Fitting a nanobody to the strands and loops of Gar1

A protein surface made of strands and loops poses a mixed chemical problem. Aromatic and aliphatic side chains favor burial, while the polar groups beside them need new hydrogen-bond partners once water is displaced. Such a site was presented by Gar1, an H/ACA RNA-protein complex protein from Acidianus, and the binder was a nanobody of 113 residues. Every structure and binding outcome described here was computed, not measured.

Target sequence: MTKINTFYLGTFYKQVLEDKWLIKASRDVDYTRHDPIGRIVLDSKGNRVGKVIDVIGNVQNPYALVIPITPSPPKGELYVEFPQRSKKVRRDRR

Starting nanobody: QVQLVESGGGLVQPGRSLRLSCAASGYTFRYYSMAWYRQAPGKQRELVASIIGPSGTDYADSVKGRFTISRDNGKNTVYLQMNSLKPEDTAVYYCNVGIDNYWGQGTQVTVSS

Predicted complex (target, then binder):
């Protein structure tokens, strides 16, 4: 069993650019602390539903732009996964 | 400053139950995945259970069906309900926020006749 670390992304706000989701976070979410760009988006059950391609807005109104991998926008809270920090592969650097 | 404090450990007979709690302070608890680990004497720390959001749970094979992780975001607390305890569950149990690598001090669980 491997733990996948996650941090809150936000909730679905609206579909944009025909095929992308705009996710709105609360203003107390600081994307600069845990940068979501390029991360896989999980629903509240841990299912993969998309990938973050950009963050936009400002500190009072943060948004994430997501490419979906499911046909419908998820209900409820969304999260991004981060890799486990231990055991970086550095053994080829000799 | 972030603190994680485990409680609820103790000495119990095989087949009994315990409920562990992990209280977090200085932290917006609901934004992070949480986990329970355990470490028996002379062994490496092992992942026991994890939770993402309100219901995204996963368990080690050795505890599936016996242990249940849950959280109460209103109380900034994560729980581990441990049923049908066995001597091999004897360990110090730790809660963890892995993305920022925060750990509690642990609570001892001892299952012995």
């Amino acid at each position: 069993m491997t733990k996948i670390n996650t941090f809150y992304l936000g909730t679905f706000y609206k579909q944009v650019l025909e095929d992308k989701w705009l996710i709105k976070a609360s203003r107390d979410v600081d994307y600069t602390r845990h940068d979501p760009i390029g991360r896989i988006v999980l629903d509240s059950k841990g299912n993969r539903v998309g990938k973050v391609i950009d963050v936009i807005g400002n500190v009072q109104n943060p948004y994430a732009l997501v490419i979906p991998i499911t046909p419908s926008p998820p209900k409820g809270e969304l999260y991004v996964e981060f890799p486990q920090r231990s055991k970086k592969v550095r053994r080829d650097r000799r | 400053q972030v603190q994680l404090v485990e409680s609820g450990g103790g000495l119990v007979q095989p087949g009994r139950s315990l409920r562990l709690s992990c209280a977090a302070s200085g932290y917006t608890f609901r934004y992070y995945s949480m986990a329970w680990y355990r470490q028996a004497p002379g062994k490496q720390r092992e992942l026991v259970a994890s939770i993402i959001g309100p219901s995204g749970t996963d368990y080690a094979d050795s505890v599936k069906g016996r242990f249940t992780i849950s959280r109460d975001n209103g109380k900034n607390t994560v729980y581990l309900q441990m049923n049908s305890l066995k001597p091999e569950d004897t360990a110090v149990y730790y809660c963890n926020v892995g993305i920022d690598n925060y750990w509690g001090q642990g609570t001892q669980v001892t299952v012995s006749s």

Numbering runs sequentially along each chain, without an antibody scheme. All mutations were in the nanobody, and each round was compared with the baseline, the best design up to that point.

Round 1 changed glycine 53 to tryptophan and isoleucine 99 to glutamine. Gly53, in CDR2, had grazed target Ser44 and Tyr79, while Ile99, in CDR3, had packed on His34 and Phe82 and made a backbone hydrogen bond to Arg85. With both made, predicted recognition deteriorated sharply. No reliable pose emerged, and either added bulk or lost hydrophobic packing could have been responsible.

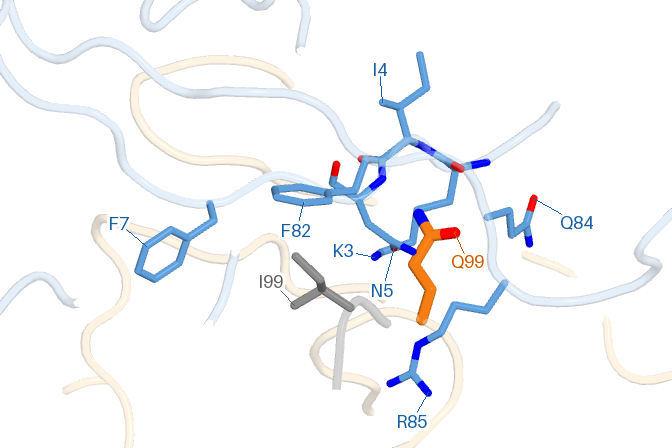
Isoleucine 99 to glutamine, overlaid on the baseline pose near target Phe7, Phe82 and Arg85, with the old side chain gray, the new one orange and target residues blue. The close-ups each come from a single predicted structure, whose polar contacts are dashed; the discussion ignores those that don't recur across predictions.

Round 2 changed glycine 56 to aspartate in CDR2, where the glycine had shared a backbone hydrogen bond with target Ser44. Versus the baseline, the variant was predicted to bind more weakly. Asp56 only brushed Lys45 and Gly46, suggesting that the lost bond depended on glycine's conformational freedom.

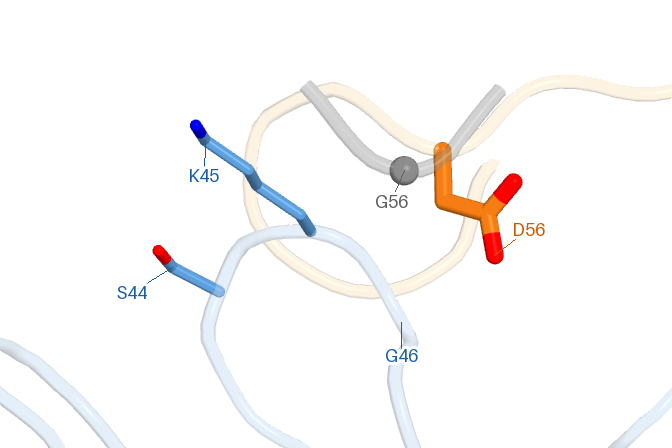
Glycine 56 to aspartate beside target Ser44, Lys45 and Gly46.

Round 3 changed tyrosine 32 to isoleucine in CDR1. The tyrosine had rested on target Phe7 and His34, hydrogen-bonding to the latter. This amounted to a large downgrade in modelled binding, with no dependable pose. Isoleucine was probably too short and nonpolar to do the same work.

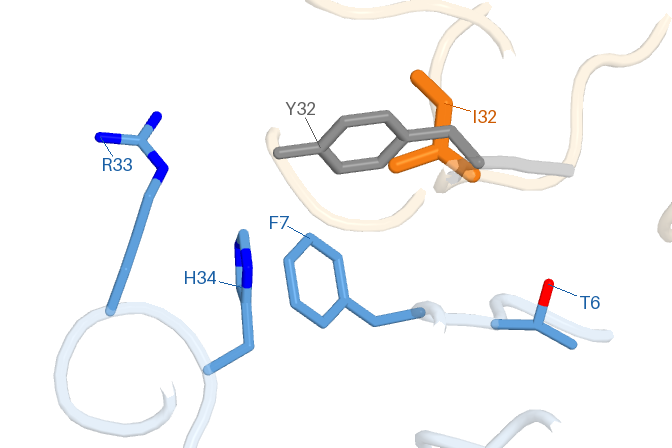
Tyrosine 32 to isoleucine near target Phe7 and His34.

Round 4 changed serine 55 to tyrosine, at a CDR2 position that lightly touched target Ser44 and Lys45. When the tyrosine went in, predicted affinity fell. It made the same faint contacts, which left the decline unexplained.

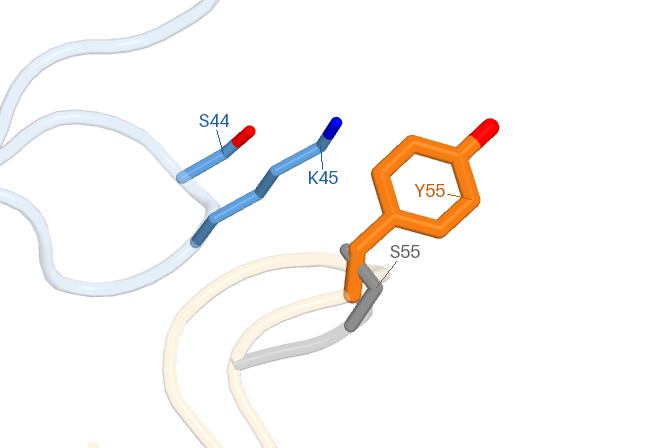
Serine 55 to tyrosine beside target Ser44 and Lys45.

Round 5 changed tyrosine 32 to serine, again replacing the ring that lay against target Phe7 and His34. Recognition was predicted to deteriorate. Ser32 merely skimmed Thr6 and Phe7, and binder Ile99 gained packing on Phe7. The short side chain apparently could not reach His34.

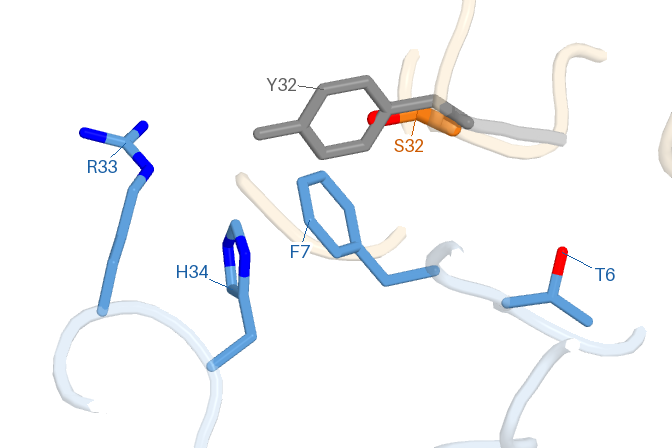
Tyrosine 32 to serine near target Thr6, Phe7 and His34.

Round 6 changed serine 50 to alanine in CDR2, where the serine had scarcely met target Met1. Against the baseline, this was computed to be a far weaker binder, and it found no convincing pose. So slight a contact could not explain the loss, though the missing hydroxyl may have mattered.

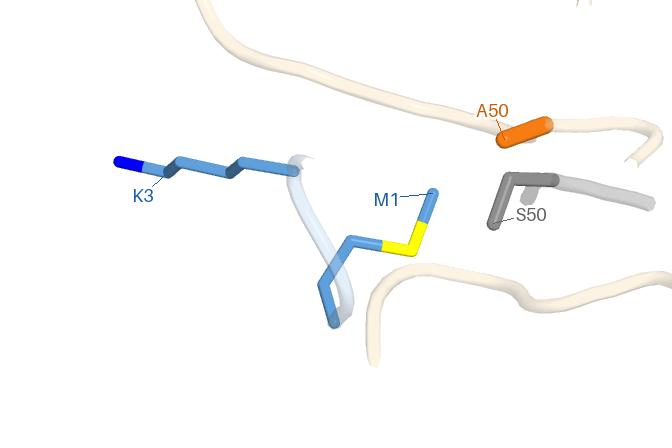
Serine 50 to alanine near target Met1 and Lys3.

Round 7 changed tyrosine 59 to phenylalanine in CDR2 and aspartate 100 to glycine in CDR3. Tyr59 had grazed target Met1, and Asp100 had formed a salt bridge with Arg33. The pair was an upgrade to predicted binding and became the baseline. Phe59 still grazed Met1, Gly100 held no lasting contact, and binder Ile99 gained packing on target Thr6. A more flexible CDR3 may have outweighed the lost salt bridge, but neither mutation could be credited alone.

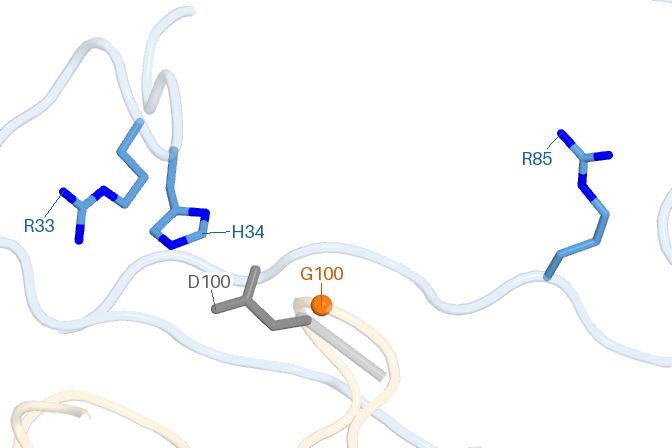
Aspartate 100 to glycine near target Arg33, His34 and Arg85.

Round 8 changed serine 55 to leucine and asparagine 96 to serine. Ser55 had brushed target Ser44 and Lys45, and Asn96, in CDR3, had hydrogen-bonded to Lys3. With these in place, modelled affinity fell steeply. Leu55 packed on Lys45, but Ser96 had no stable partner. Losing the Lys3 bond was a plausible cause, although the leucine may have contributed.

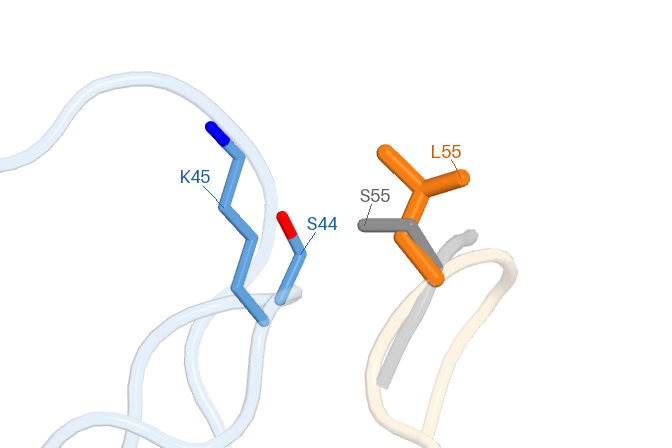
Serine 55 to leucine beside target Ser44 and Lys45.

Round 9 changed isoleucine 99 to serine. In this baseline the isoleucine lay against target Asn5, Thr6 and Phe82. Predicted recognition deteriorated greatly, and the pose became uncertain. Like the earlier glutamine, serine was polar, suggesting that this position needed a hydrophobic side chain.

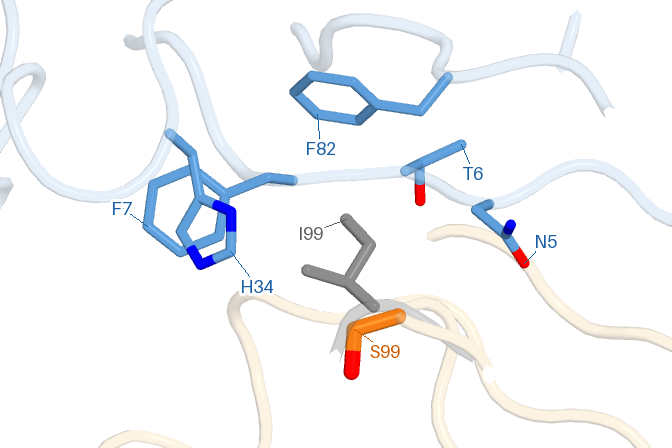
Isoleucine 99 to serine near target Asn5, Thr6 and Phe82.

Round 10 changed aspartate 58 to phenylalanine in CDR2, where the aspartate had packed on target Met1. Relative to the baseline, the variant was expected to bind much more weakly. It had no reliable pose. Although rings often pair well with methionine, aspartate's size or charge apparently suited this spot better.

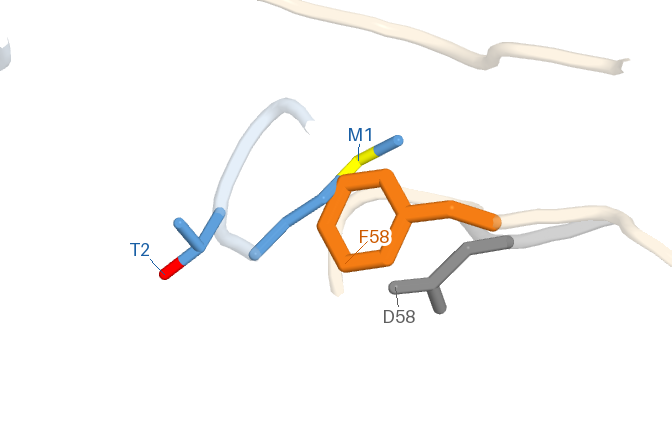
Aspartate 58 to phenylalanine, overlaid on the baseline pose near target Met1 and Thr2.

Round 11 changed arginine 30 to proline and aspartate 58 to asparagine. Arg30, in CDR1, had lightly touched target Asp28 and Tyr79, and Asp58 had rested on Met1. Together they were a severe downgrade in computed binding, leaving the pose unresolved. Proline may have distorted CDR1, or the charge at position 58 may have been needed.

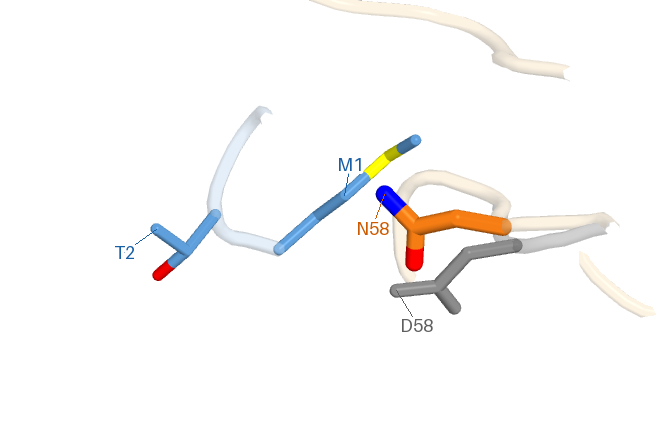
Aspartate 58 to asparagine, overlaid on the baseline pose near target Met1 and Thr2.

Round 12 changed tyrosine 31 to threonine and glycine 98 to phenylalanine. Tyr31, in CDR1, had packed on target Phe7, Tyr8, Asp28 and Val29, hydrogen-bonding to Asp28 and, backbone to backbone, to Tyr8. Gly98, in CDR3, had skimmed Lys3 and Asn5. On their introduction, predicted affinity dropped sharply, and no credible pose remained. Removing a well-connected ring and crowding a glycine site were both possible causes.

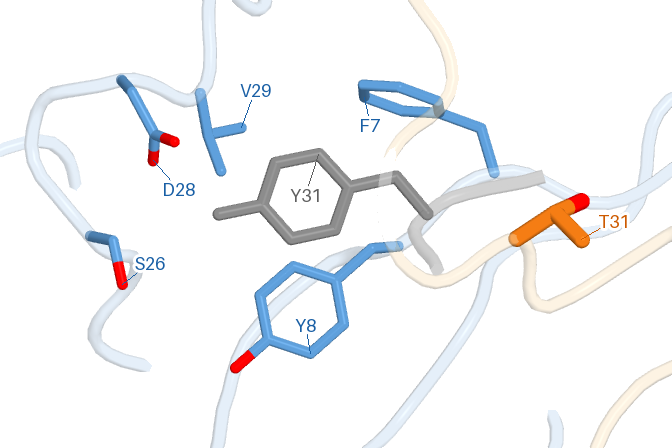
Tyrosine 31 to threonine, overlaid on the baseline pose near target Phe7, Tyr8, Asp28 and Val29.

Round 13 changed glycine 53 to phenylalanine, at a position just touching target Tyr79. Modelled recognition deteriorated markedly. Phe53 and binder Pro54 both packed on Tyr79, but binder Ile52 lost its packing on Gly46. The ring probably displaced CDR2, as the earlier tryptophan might also have done.

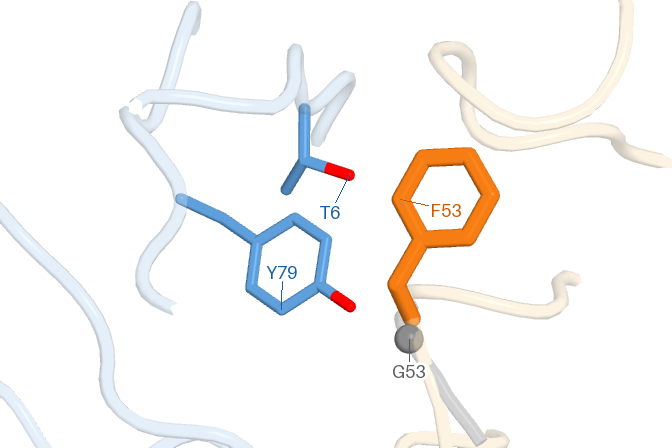
Glycine 53 to phenylalanine near target Thr6 and Tyr79.

Round 14 changed tyrosine 32 to phenylalanine, keeping the ring that had met target Phe7 and His34 but removing its hydroxyl. Versus the baseline, this was predicted to be a far weaker binder, without a trustworthy pose. Taken with isoleucine and serine, the result implied a need for a hydroxyl held at tyrosine's reach.

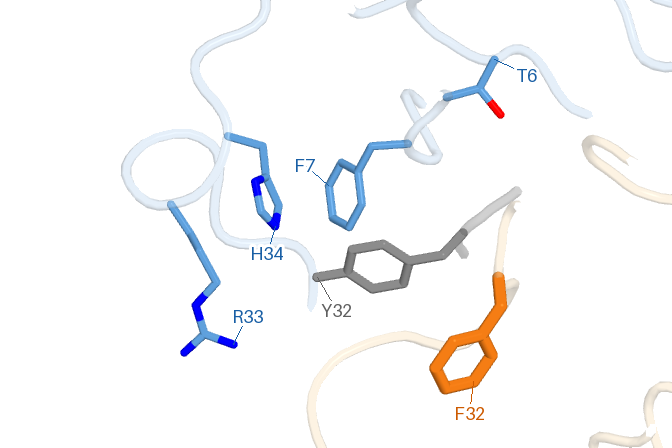
Tyrosine 32 to phenylalanine, overlaid on the baseline pose near target Phe7 and His34.

Round 15 changed aspartate 58 to tryptophan and phenylalanine 59 to glutamine. Asp58 had packed on target Met1, which Phe59 only grazed. The combination was a major downgrade to expected binding and gave no dependable pose. This echoed the earlier ring at position 58, though the glutamine's share was unknown.

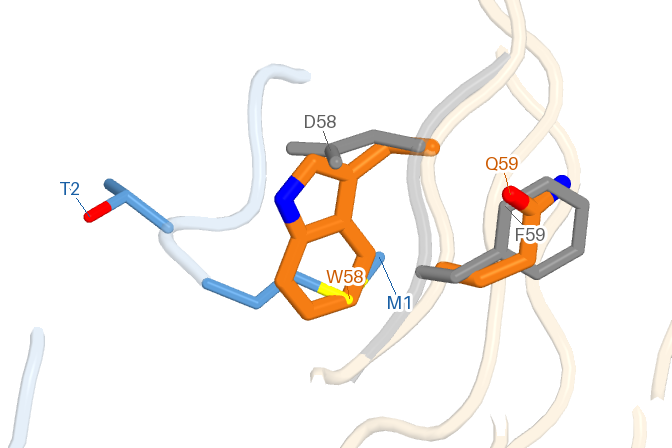
Aspartate 58 to tryptophan and phenylalanine 59 to glutamine, overlaid on the baseline pose near target Met1 and Thr2.

Round 16 changed serine 50 to tyrosine, where the serine had made only glancing contact with target Met1. With the tyrosine in place, predicted affinity rose, and the variant became the baseline. Tyr50 packed on Met1, Lys3 and Ile4 and hydrogen-bonded to the Thr2 backbone, while binder Ser55 gained a bond to the backbone of target Ser44. The ring seemed to fill unused space while retaining the hydroxyl that alanine had lacked.

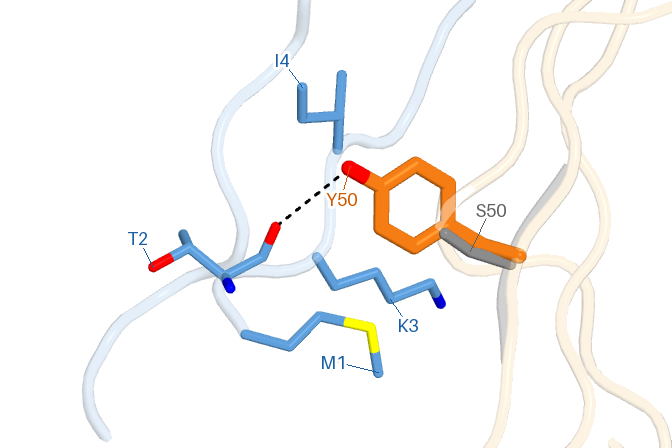
Serine 50 to tyrosine near target Met1, Thr2, Lys3 and Ile4.

Round 17 changed phenylalanine 59 to glycine, removing a side chain at the fringe of target Met1. Computed recognition deteriorated. Gly59 still brushed Met1, but binder Ser55 lost its bond to Ser44, so the ring may have helped indirectly by steadying CDR2.

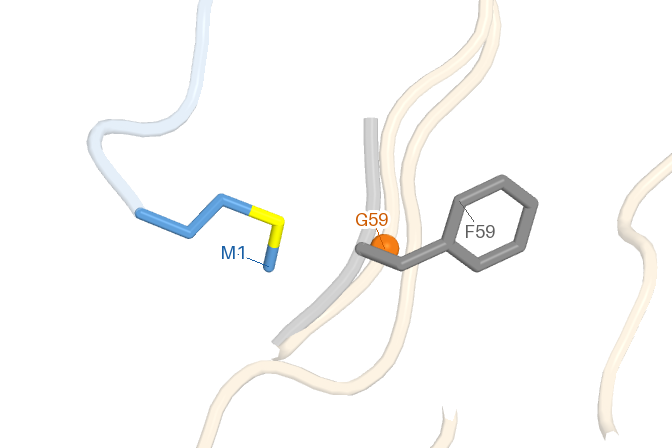
Phenylalanine 59 to glycine near target Met1.

Round 18 changed tyrosine 50 to phenylalanine. The tyrosine had lain against target Met1, Lys3 and Ile4 and bonded to the Thr2 backbone. Compared with the baseline, the variant was modelled as a much weaker binder. It adopted a different pose, with Phe50 on target Val16, Leu17 and Ile56. The hydroxyl had probably helped fix the original placement.

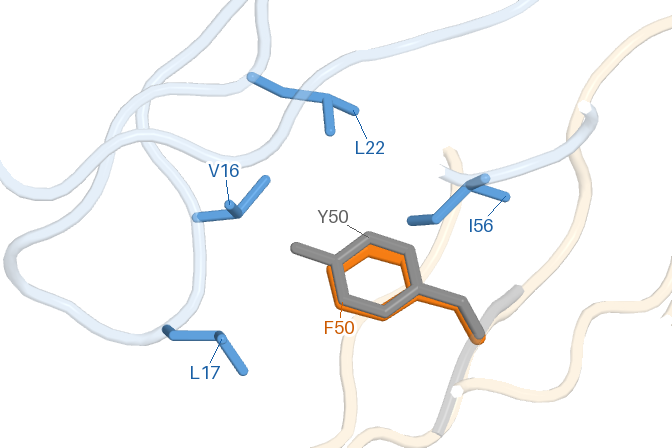
Tyrosine 50 to phenylalanine near target Val16, Leu17 and Ile56, with the baseline overlaid on the variant's pose.

Round 19 changed tyrosine 31 to histidine and tyrosine 50 to phenylalanine. Tyr31 had engaged target Phe7, Tyr8, Asp28 and Val29, and Tyr50 the stretch from Met1 to Ile4. This was a large downgrade in predicted binding. The pose again shifted, placing Phe50 on Val16, Leu17 and Ile56 and leaving His31 without a persistent contact. Since Phe50 alone had caused such a shift, little could be concluded about histidine.

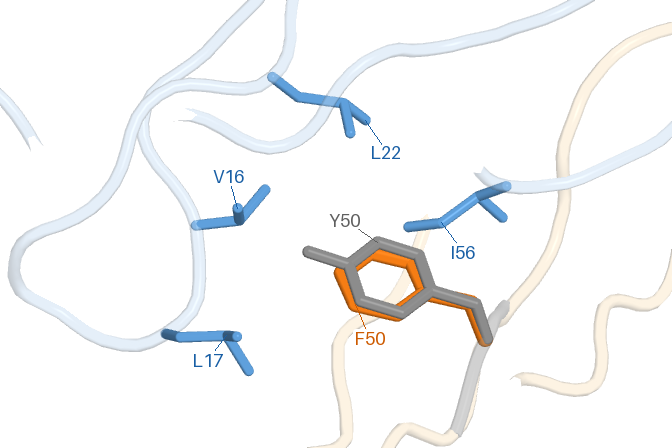
Tyrosine 50 to phenylalanine in the double mutant, near target Val16, Leu17 and Ile56, with the baseline overlaid on the variant's pose.

The best design came from round 16 and carried serine 50 to tyrosine, tyrosine 59 to phenylalanine and aspartate 100 to glycine. It was predicted to bind far better than the starting nanobody, although confidence in its interface was only moderate.

Final nanobody: QVQLVESGGGLVQPGRSLRLSCAASGYTFRYYSMAWYRQAPGKQRELVAYIIGPSGTDFADSVKGRFTISRDNGKNTVYLQMNSLKPEDTAVYYCNVGIGNYWGQGTQVTVSS

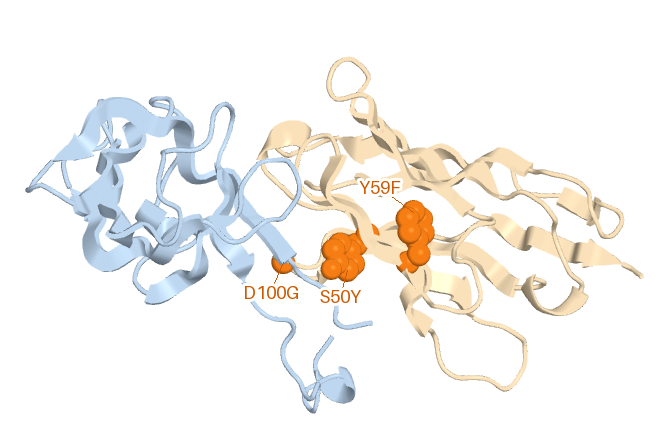
The final complex, with the target pale blue, the binder pale orange and side chains that differ from the start shown as orange spheres.

The predictions favored a binder that followed the target from Met1 to Tyr8. Binder Tyr31 and Ser33 paired with the target backbone at Tyr8 and Thr6, while Ala35, Tyr37, Leu47 and Asn96 gathered around target Lys3. Tyrosine was preferred at binder positions 32 and 50, apparently because it combined packing with hydrogen bonds to target His34 and Thr2, respectively. Tyr31 did likewise at target Asp28, though it was never replaced alone.

Elsewhere the models favored hydrophobic isoleucine at binder position 99, against target Phe7 and Phe82, and aspartate at 58, against Met1. Near target Ser44 and Tyr79 they favored a compact CDR2, with glycines at 53 and 56 and serine at 55. Phenylalanine at 59 was preferable to glycine, and the salt bridge to target Arg33 appeared dispensable. The changes to avoid were removing the hydroxyl at 32 or 50, making 99 polar, and placing bulky rings at 53, 55 or 58.